# Side-chain swaps in a minibinder against a bacterial imine deaminase

A surface that mixes leucines with charged side chains and exposed backbone poses a chemical problem: a binder must cover the nonpolar atoms while compensating the polar groups for the water they lose. The site examined here, formed by helices and loops of a reactive intermediate/imine deaminase from the Terrabacteria group, was such a surface.

Target sequence: MTNHCLGEGKNMATQVRTDSAPTPAGGYSQALVVNGLIFTAGMGPIDPATGQLVGQDIEEQTSLVLRNLDEVLRAGGSCLARVVKATVHLADLADFAVFDRTYRTLMSEPYPVRTTVGSTLPPGMLVEIDFVAVVDGDR

Starting minibinder, 90 residues: MKAKQVQLNDKNGLWVVAKLEDGKYHVILFYDKKKYTADEALDKALEFLAKALKGQLKAGPNAKALKKSIKVKQRSSKNLGYLSFTIPTK

This is the structural model for those sequences.
Amino acid sequence: MTNHCLGEGKNMATQVRTDSAPTPAGGYSQALVVNGLIFTAGMGPIDPATGQLVGQDIEEQTSLVLRNLDEVLRAGGSCLARVVKATVHLADLADFAVFDRTYRTLMSEPYPVRTTVGSTLPPGMLVEIDFVAVVDGDR
Amino acid sequence: MKAKQVQLNDKNGLWVVAKLEDGKYHVILFYDKKKYTADEALDKALEFLAKALKGQLKAGPNAKALKKSIKVKQRSSKNLGYLSFTIPTK
Repeated sequence: MTNHCLGEGKNMATQVRTDSAPTPAGGYSQALVVNGLIFTAGMGPIDPATGQLVGQDIEEQTSLVLRNLDEVLRAGGSCLARVVKATVHLADLADFAVFDRTYRTLMSEPYPVRTTVGSTLPPGMLVEIDFVAVVDGDR
Repeated sequence: MKAKQVQLNDKNGLWVVAKLEDGKYHVILFYDKKKYTADEALDKALEFLAKALKGQLKAGPNAKALKKSIKVKQRSSKNLGYLSFTIPTK
């Protein structure tokens, strides 16, 4: 444990995994826990059981994204109420107002700090979000 | 005083959030279609909300009264159901 740069075989983070949220589609984890913080992958509006994109509009897609993120966070000892930072990608910034209203319905005050940007997303996907949250253990 | 937000995540695939805004609770829920029909998920969610928000709802004190008072938006995929509605406060 003395080798500063290599971390050779040593896991500096705890991997979080749950079947209640979408399985990663590539070389990434659903979330990692490091130093009392949990960092999630970017999450889309995907049905965890089928891997299919779900939701006919930004409200439905945002709702499913946040539900998926809450499941990942809870598997890592956190929840939506403990989120401190959100990064939001919208396929179309014209959806900002409806996205934000849905987001405010599901998130708790005080709201996390947030960046919201327009991005090219996979076809049919209107929103993707990642979170940083504080881990509280069994509470 | 009115609860600002309440939520339920049961052990059986029901996930519910209700948030007070502009005189009504906005409710969003998901349910596992292998475990619940839409009607069963709604009934269980309304039982929770009637208890959790007791004394704060215009439509009266129980899940049956709430169910009569709401218009439910419903969507589903193969394995996941989605319901959304509002409930006016007192």

All structures were computer models, and the effects on binding were predicted from their interfaces rather than measured. Each variant was made from, and compared with, the best design up to that point, called the baseline.

## R to K at position 75

Binder R75, on strand 4, packed against target Q56 and E60, with a hydrogen bond to the former and a salt bridge to the latter. The lysine variant ranked worse and was set aside. K75 still touched E60 but paired with target D57, while binder K73 lost its salt bridges to both acids. The two lysines may have competed for one acidic patch.

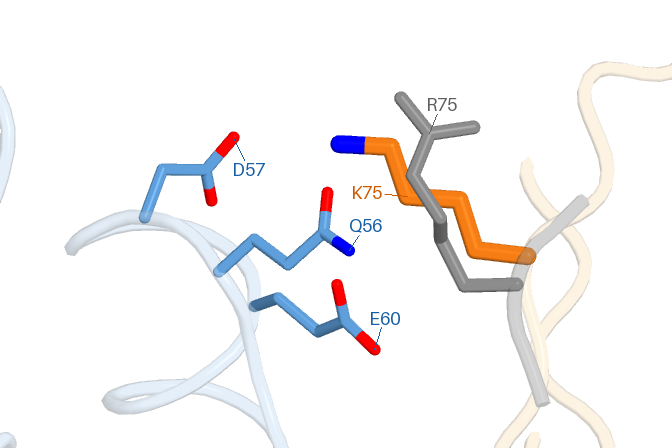
R to K at position 75 near target Q56, D57 and E60, with the old side chain gray, the new one orange and target residues blue. Only one of the repeated predictions is pictured each time, with dashes for its possible hydrogen bonds; the text counts only contacts that most of the models share.

## F to I at position 30

On strand 3, binder F30 lay against target S63, L64 and R67. The swap to isoleucine was expected to enhance affinity and entered the baseline. I30 kept the same partners, so a smaller aliphatic group may simply have fitted this helix better. Binder K4, W15 and N79 gained contacts with target E109, L66 and D47, respectively, although binder K73 lost its salt bridges to target D57 and E60.

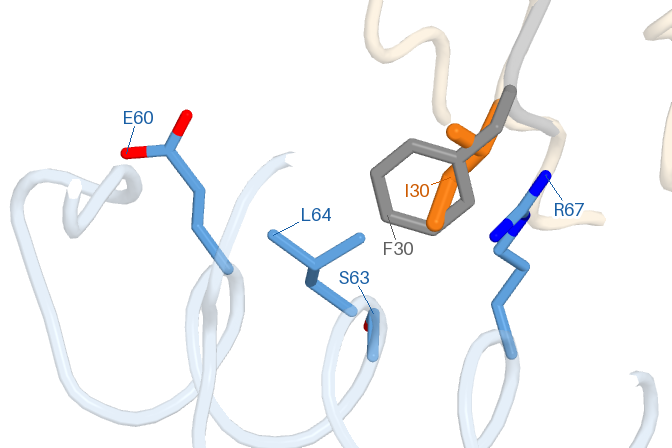
F to I at position 30, with target E60, S63, L64 and R67.

## S to G at position 77

Binder loop residue S77 rested on target V54. With glycine there, the design ranked worse, and serine stayed. G77 made no lasting target contact and may also have loosened the loop.

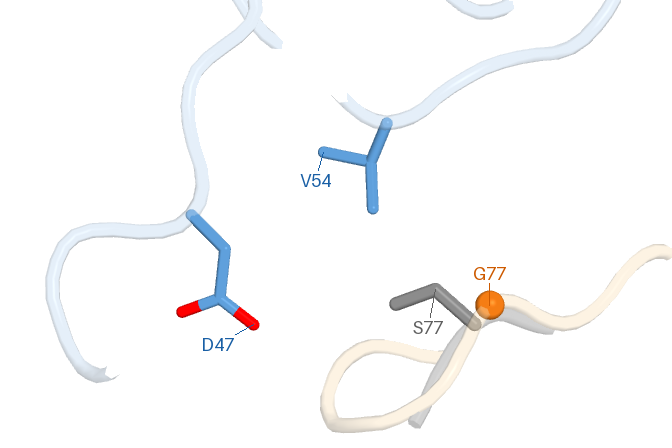
S to G at position 77, with target D47 and V54.

## H to N at position 26

Binder H26, on strand 3, only grazed target T105. The asparagine variant ranked better and became the baseline. N26 was equally peripheral, and binder Q7 lost a hydrogen bond to target R74, so the contacts did not explain the gain.

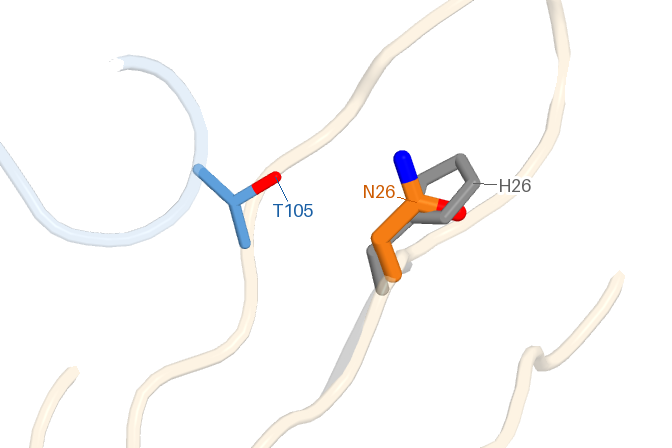
H to N at position 26, beside target T105.

## I to T at position 28 and Y to F at position 82

Binder I28, on strand 3, touched target L106, while binder Y82, on strand 5, covered target E60 and S63. Together the swaps were expected to reduce affinity, and neither was kept. T28 still met L106, but F82 moved to target V54. Despite new contacts elsewhere, binder Q5 lost hydrogen bonds to the backbone of target T105 and M107, and binder N79 lost its bond to target D47. Either swap could have been responsible.

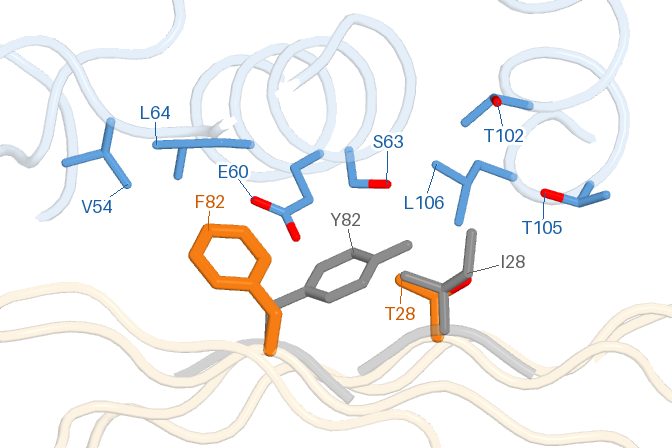
I to T at position 28 and Y to F at position 82, with target residues including V54, E60, S63 and L106.

## R to D at position 75 and S to Y at position 84

In this baseline, binder R75 leaned on target E60, and binder S84, on strand 5, had no stable partner. The double variant ranked far worse and was discarded. It could not be placed reliably on the target. Aspartate may have been repelled by the acidic patch, but the added bulk of tyrosine could also have contributed.

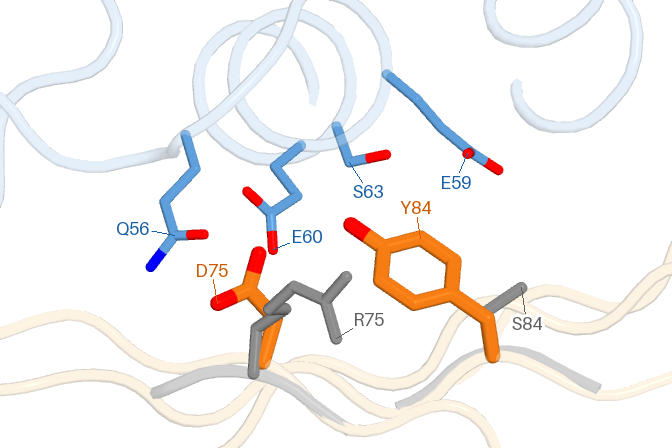
R to D at position 75 and S to Y at position 84, overlaid on the baseline pose near target Q56, E59, E60 and S63.

## R to K at position 75, alongside N26 and I30

Lysine again replaced binder R75, whose only partner was now target E60. This variant ranked far worse, leaving arginine in place. K75 touched E60 and formed a salt bridge with target D57. Target R74 regained its bond to binder Q7 but lost contact with binder N9. Arginine's broad guanidinium group may have suited this patch in a way that a new ion pair could not replace.

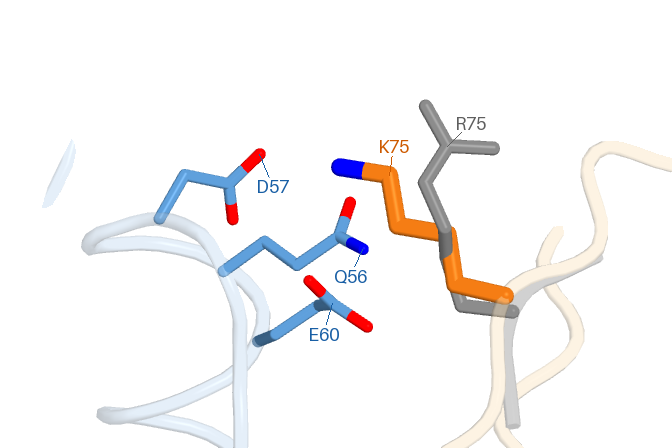
R to K at position 75, with target Q56, D57 and E60.

## Q to D at position 5

From strand 1, binder Q5 hydrogen-bonded to target S108 and to the backbone of target T105, L106 and M107. Aspartate was expected to reduce affinity sharply and was rejected. No dependable binding arrangement emerged, plausibly because the shorter carboxylate could neither reach as far nor donate hydrogen bonds to backbone carbonyls.

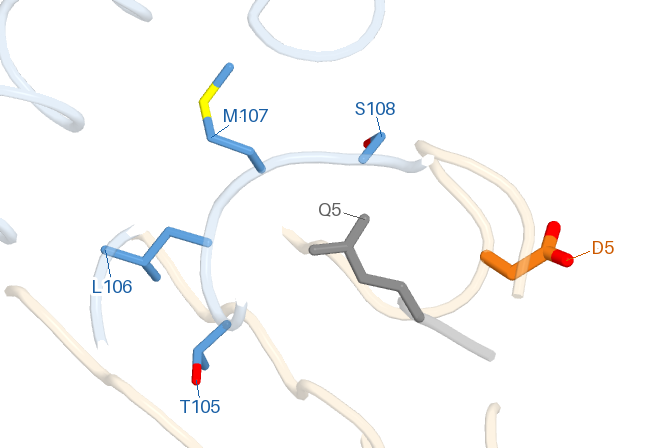
Q to D at position 5, overlaid on the baseline pose beside target T105, L106, M107 and S108.

## I to H at position 28

Histidine replaced binder I28, which sat against target L106. The result ranked far worse, so isoleucine remained. H28 still touched L106, but binder Q5 lost its bonds to the backbone of target T105 and M107. A polar ring may have fitted this nonpolar spot poorly enough to disturb its neighbours.

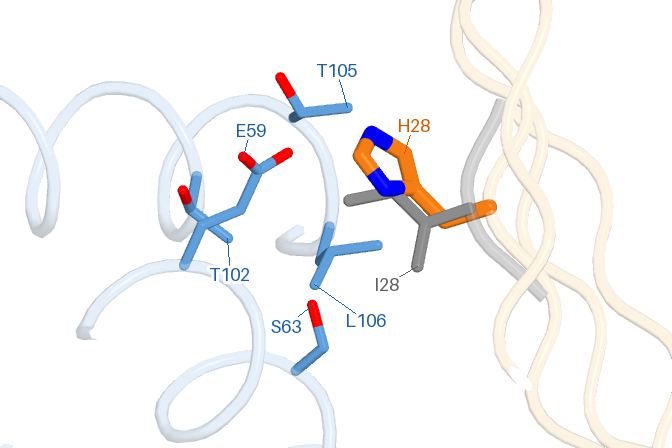
I to H at position 28, with target E59, S63, T102, T105 and L106.

## Q to M at position 7 and N to R at position 9

On strand 1, binder Q7 hydrogen-bonded to target D70, while binder N9 bonded to target E71 and touched target R74. The paired swaps were expected to enhance affinity, and both were carried forward. M7 and R9 each packed against R74, R9 formed a salt bridge with E71, and binder I28 gained contact with target T105. The ion pair and packing probably outweighed the closeness of two positive arginines, although neither swap could be credited alone.

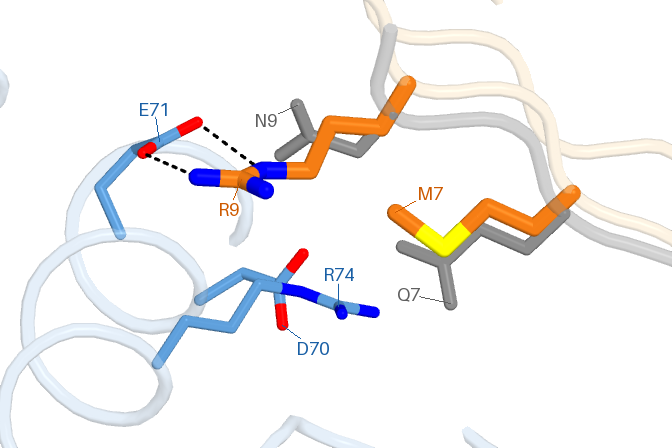
Q to M at position 7 and N to R at position 9, with target D70, E71 and R74.

## Y to V at position 82

Binder Y82 spanned target E60 and S63. Valine in its place ranked far worse and was dropped. V82 reached only E60, and target D57 exchanged its salt bridge with binder K73 for one with binder R75. Given the earlier phenylalanine variant, both ring and hydroxyl may have mattered, though that variant carried a second swap.

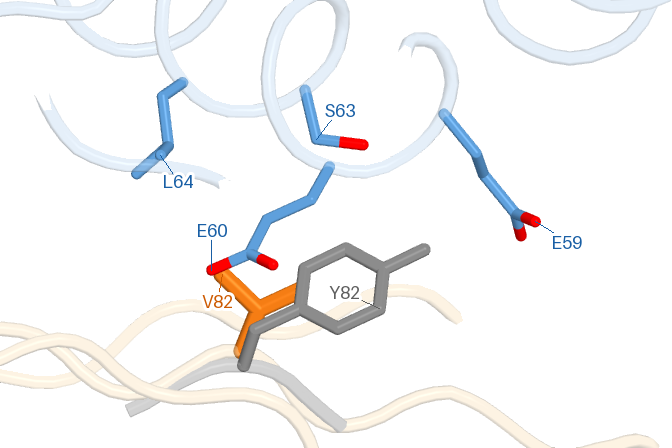
Y to V at position 82, with target E59, E60, S63 and L64.

## R to M at position 9

Binder R9 paired with target E71 and lay along target R74. Swapping it for methionine was expected to reduce affinity greatly, and the baseline stood. The complex could not be modelled with confidence. Since both asparagine and arginine had bonded to E71, a polar partner for that acid seemed more valuable than relief from repulsion by R74.

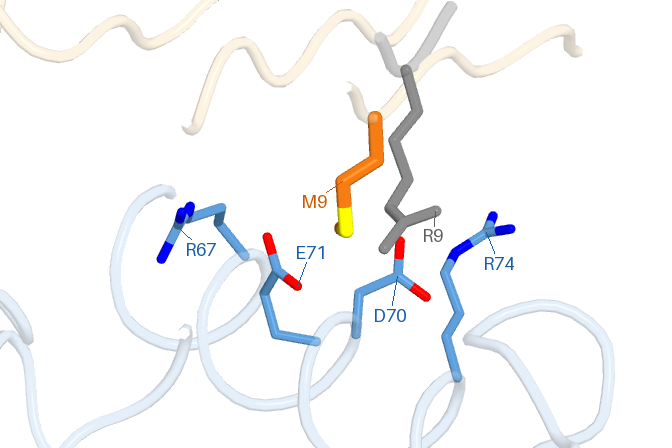
R to M at position 9, overlaid on the baseline pose near target R67, D70, E71 and R74.

## Q to S at position 5

Serine replaced binder Q5, whose hydrogen bonds ran from target T105 to S108. This variant ranked worse and was not retained. S5 held no persistent contact with the target, suggesting that a hydrogen-bonding group needed glutamine's reach to be useful here.

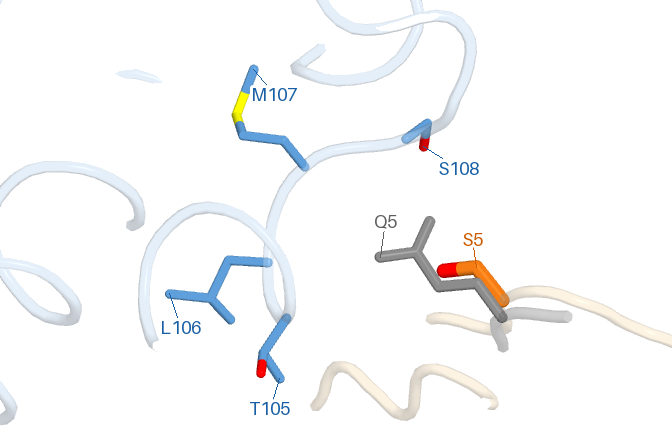
Q to S at position 5, with target T105, L106, M107 and S108.

## I to T at position 28

Binder I28, now touching target T105 and L106, was swapped for threonine with no accompanying change. The design ranked far worse, and the swap was abandoned. The binder shifted, T28 retained only T105, and binder Q5 traded its original backbone bonds for one to the backbone of target E109. Isoleucine's nonpolar bulk may have helped hold the sheet in position.

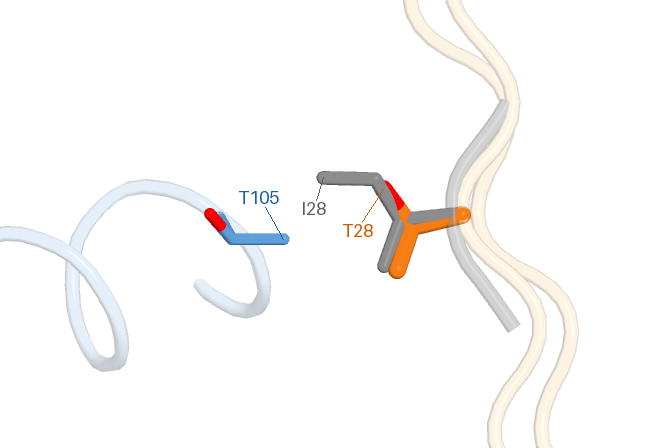
I to T at position 28 near target T105, with the old binder overlaid on the new pose.

## I to Q at position 28

Glutamine was next placed where binder I28 met target T105 and L106. It was expected to reduce affinity markedly and was not adopted. Its placement on the target was uncertain, but the result agreed with those for threonine and histidine in suggesting that polarity was poorly tolerated here.

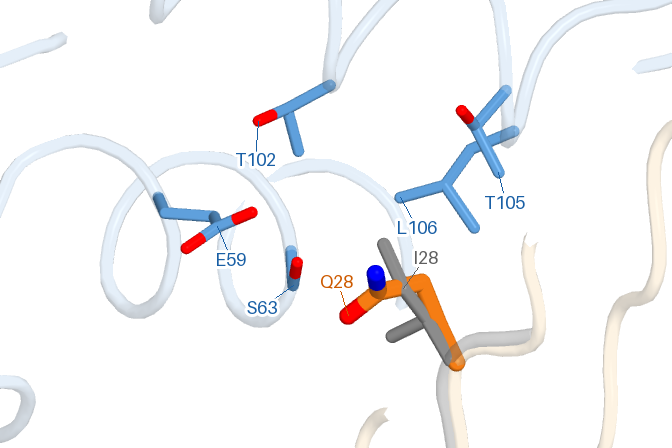
I to Q at position 28, overlaid on the baseline pose near target E59, S63, T102, T105 and L106.

## W to K at position 15

Binder W15, on strand 2, contacted target L66, R67, D70, L80 and L106, and hydrogen-bonded to D70. The lysine variant ranked far worse, so tryptophan was kept. No trustworthy pose was obtained. Lysine could in principle pair with D70, but probably could not replace the broad indole surface against the leucines.

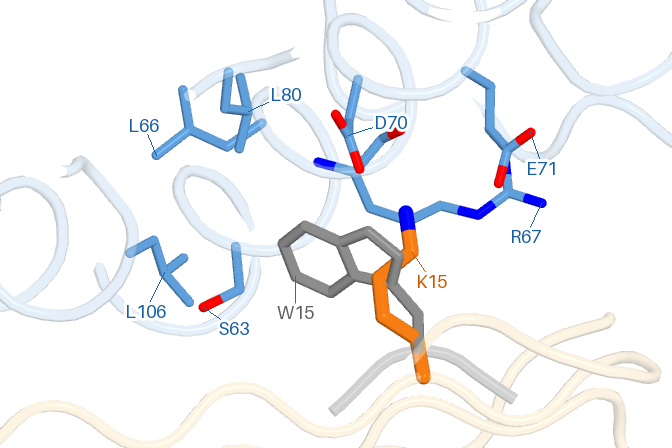
W to K at position 15, overlaid on the baseline pose among target residues including L66, R67, D70, L80 and L106.

## The resulting design

The best design ranked far better than the start. It combined Q to M at position 7, N to R at position 9, H to N at position 26 and F to I at position 30.

Final sequence: MKAKQVMLRDKNGLWVVAKLEDGKYNVILIYDKKKYTADEALDKALEFLAKALKGQLKAGPNAKALKKSIKVKQRSSKNLGYLSFTIPTK

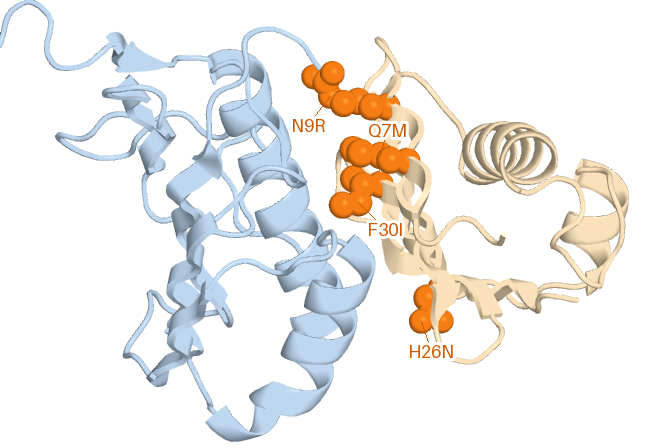
The final complex, with the target pale blue, the binder pale orange and side chains that differ from the start as orange spheres.

The predictions favored a nonpolar centre on the binder's sheet: tryptophan at position 15 among the target's leucines, isoleucine at 28 against target L106, and isoleucine over phenylalanine at 30. Around it they favored side chains with reach and matching polarity: glutamine at 5 for the target's exposed backbone, arginine at 75 and tyrosine at 82 against target E60, and arginine at 9 for target E71, accompanied by methionine at 7 against target R74. Asparagine at 26 was preferred for no evident reason.

The changes to avoid, according to these models, were polar residues at binder position 28, shorter side chains at 5 or 82, lysine at 15 or 75, methionine at 9 and glycine at 77.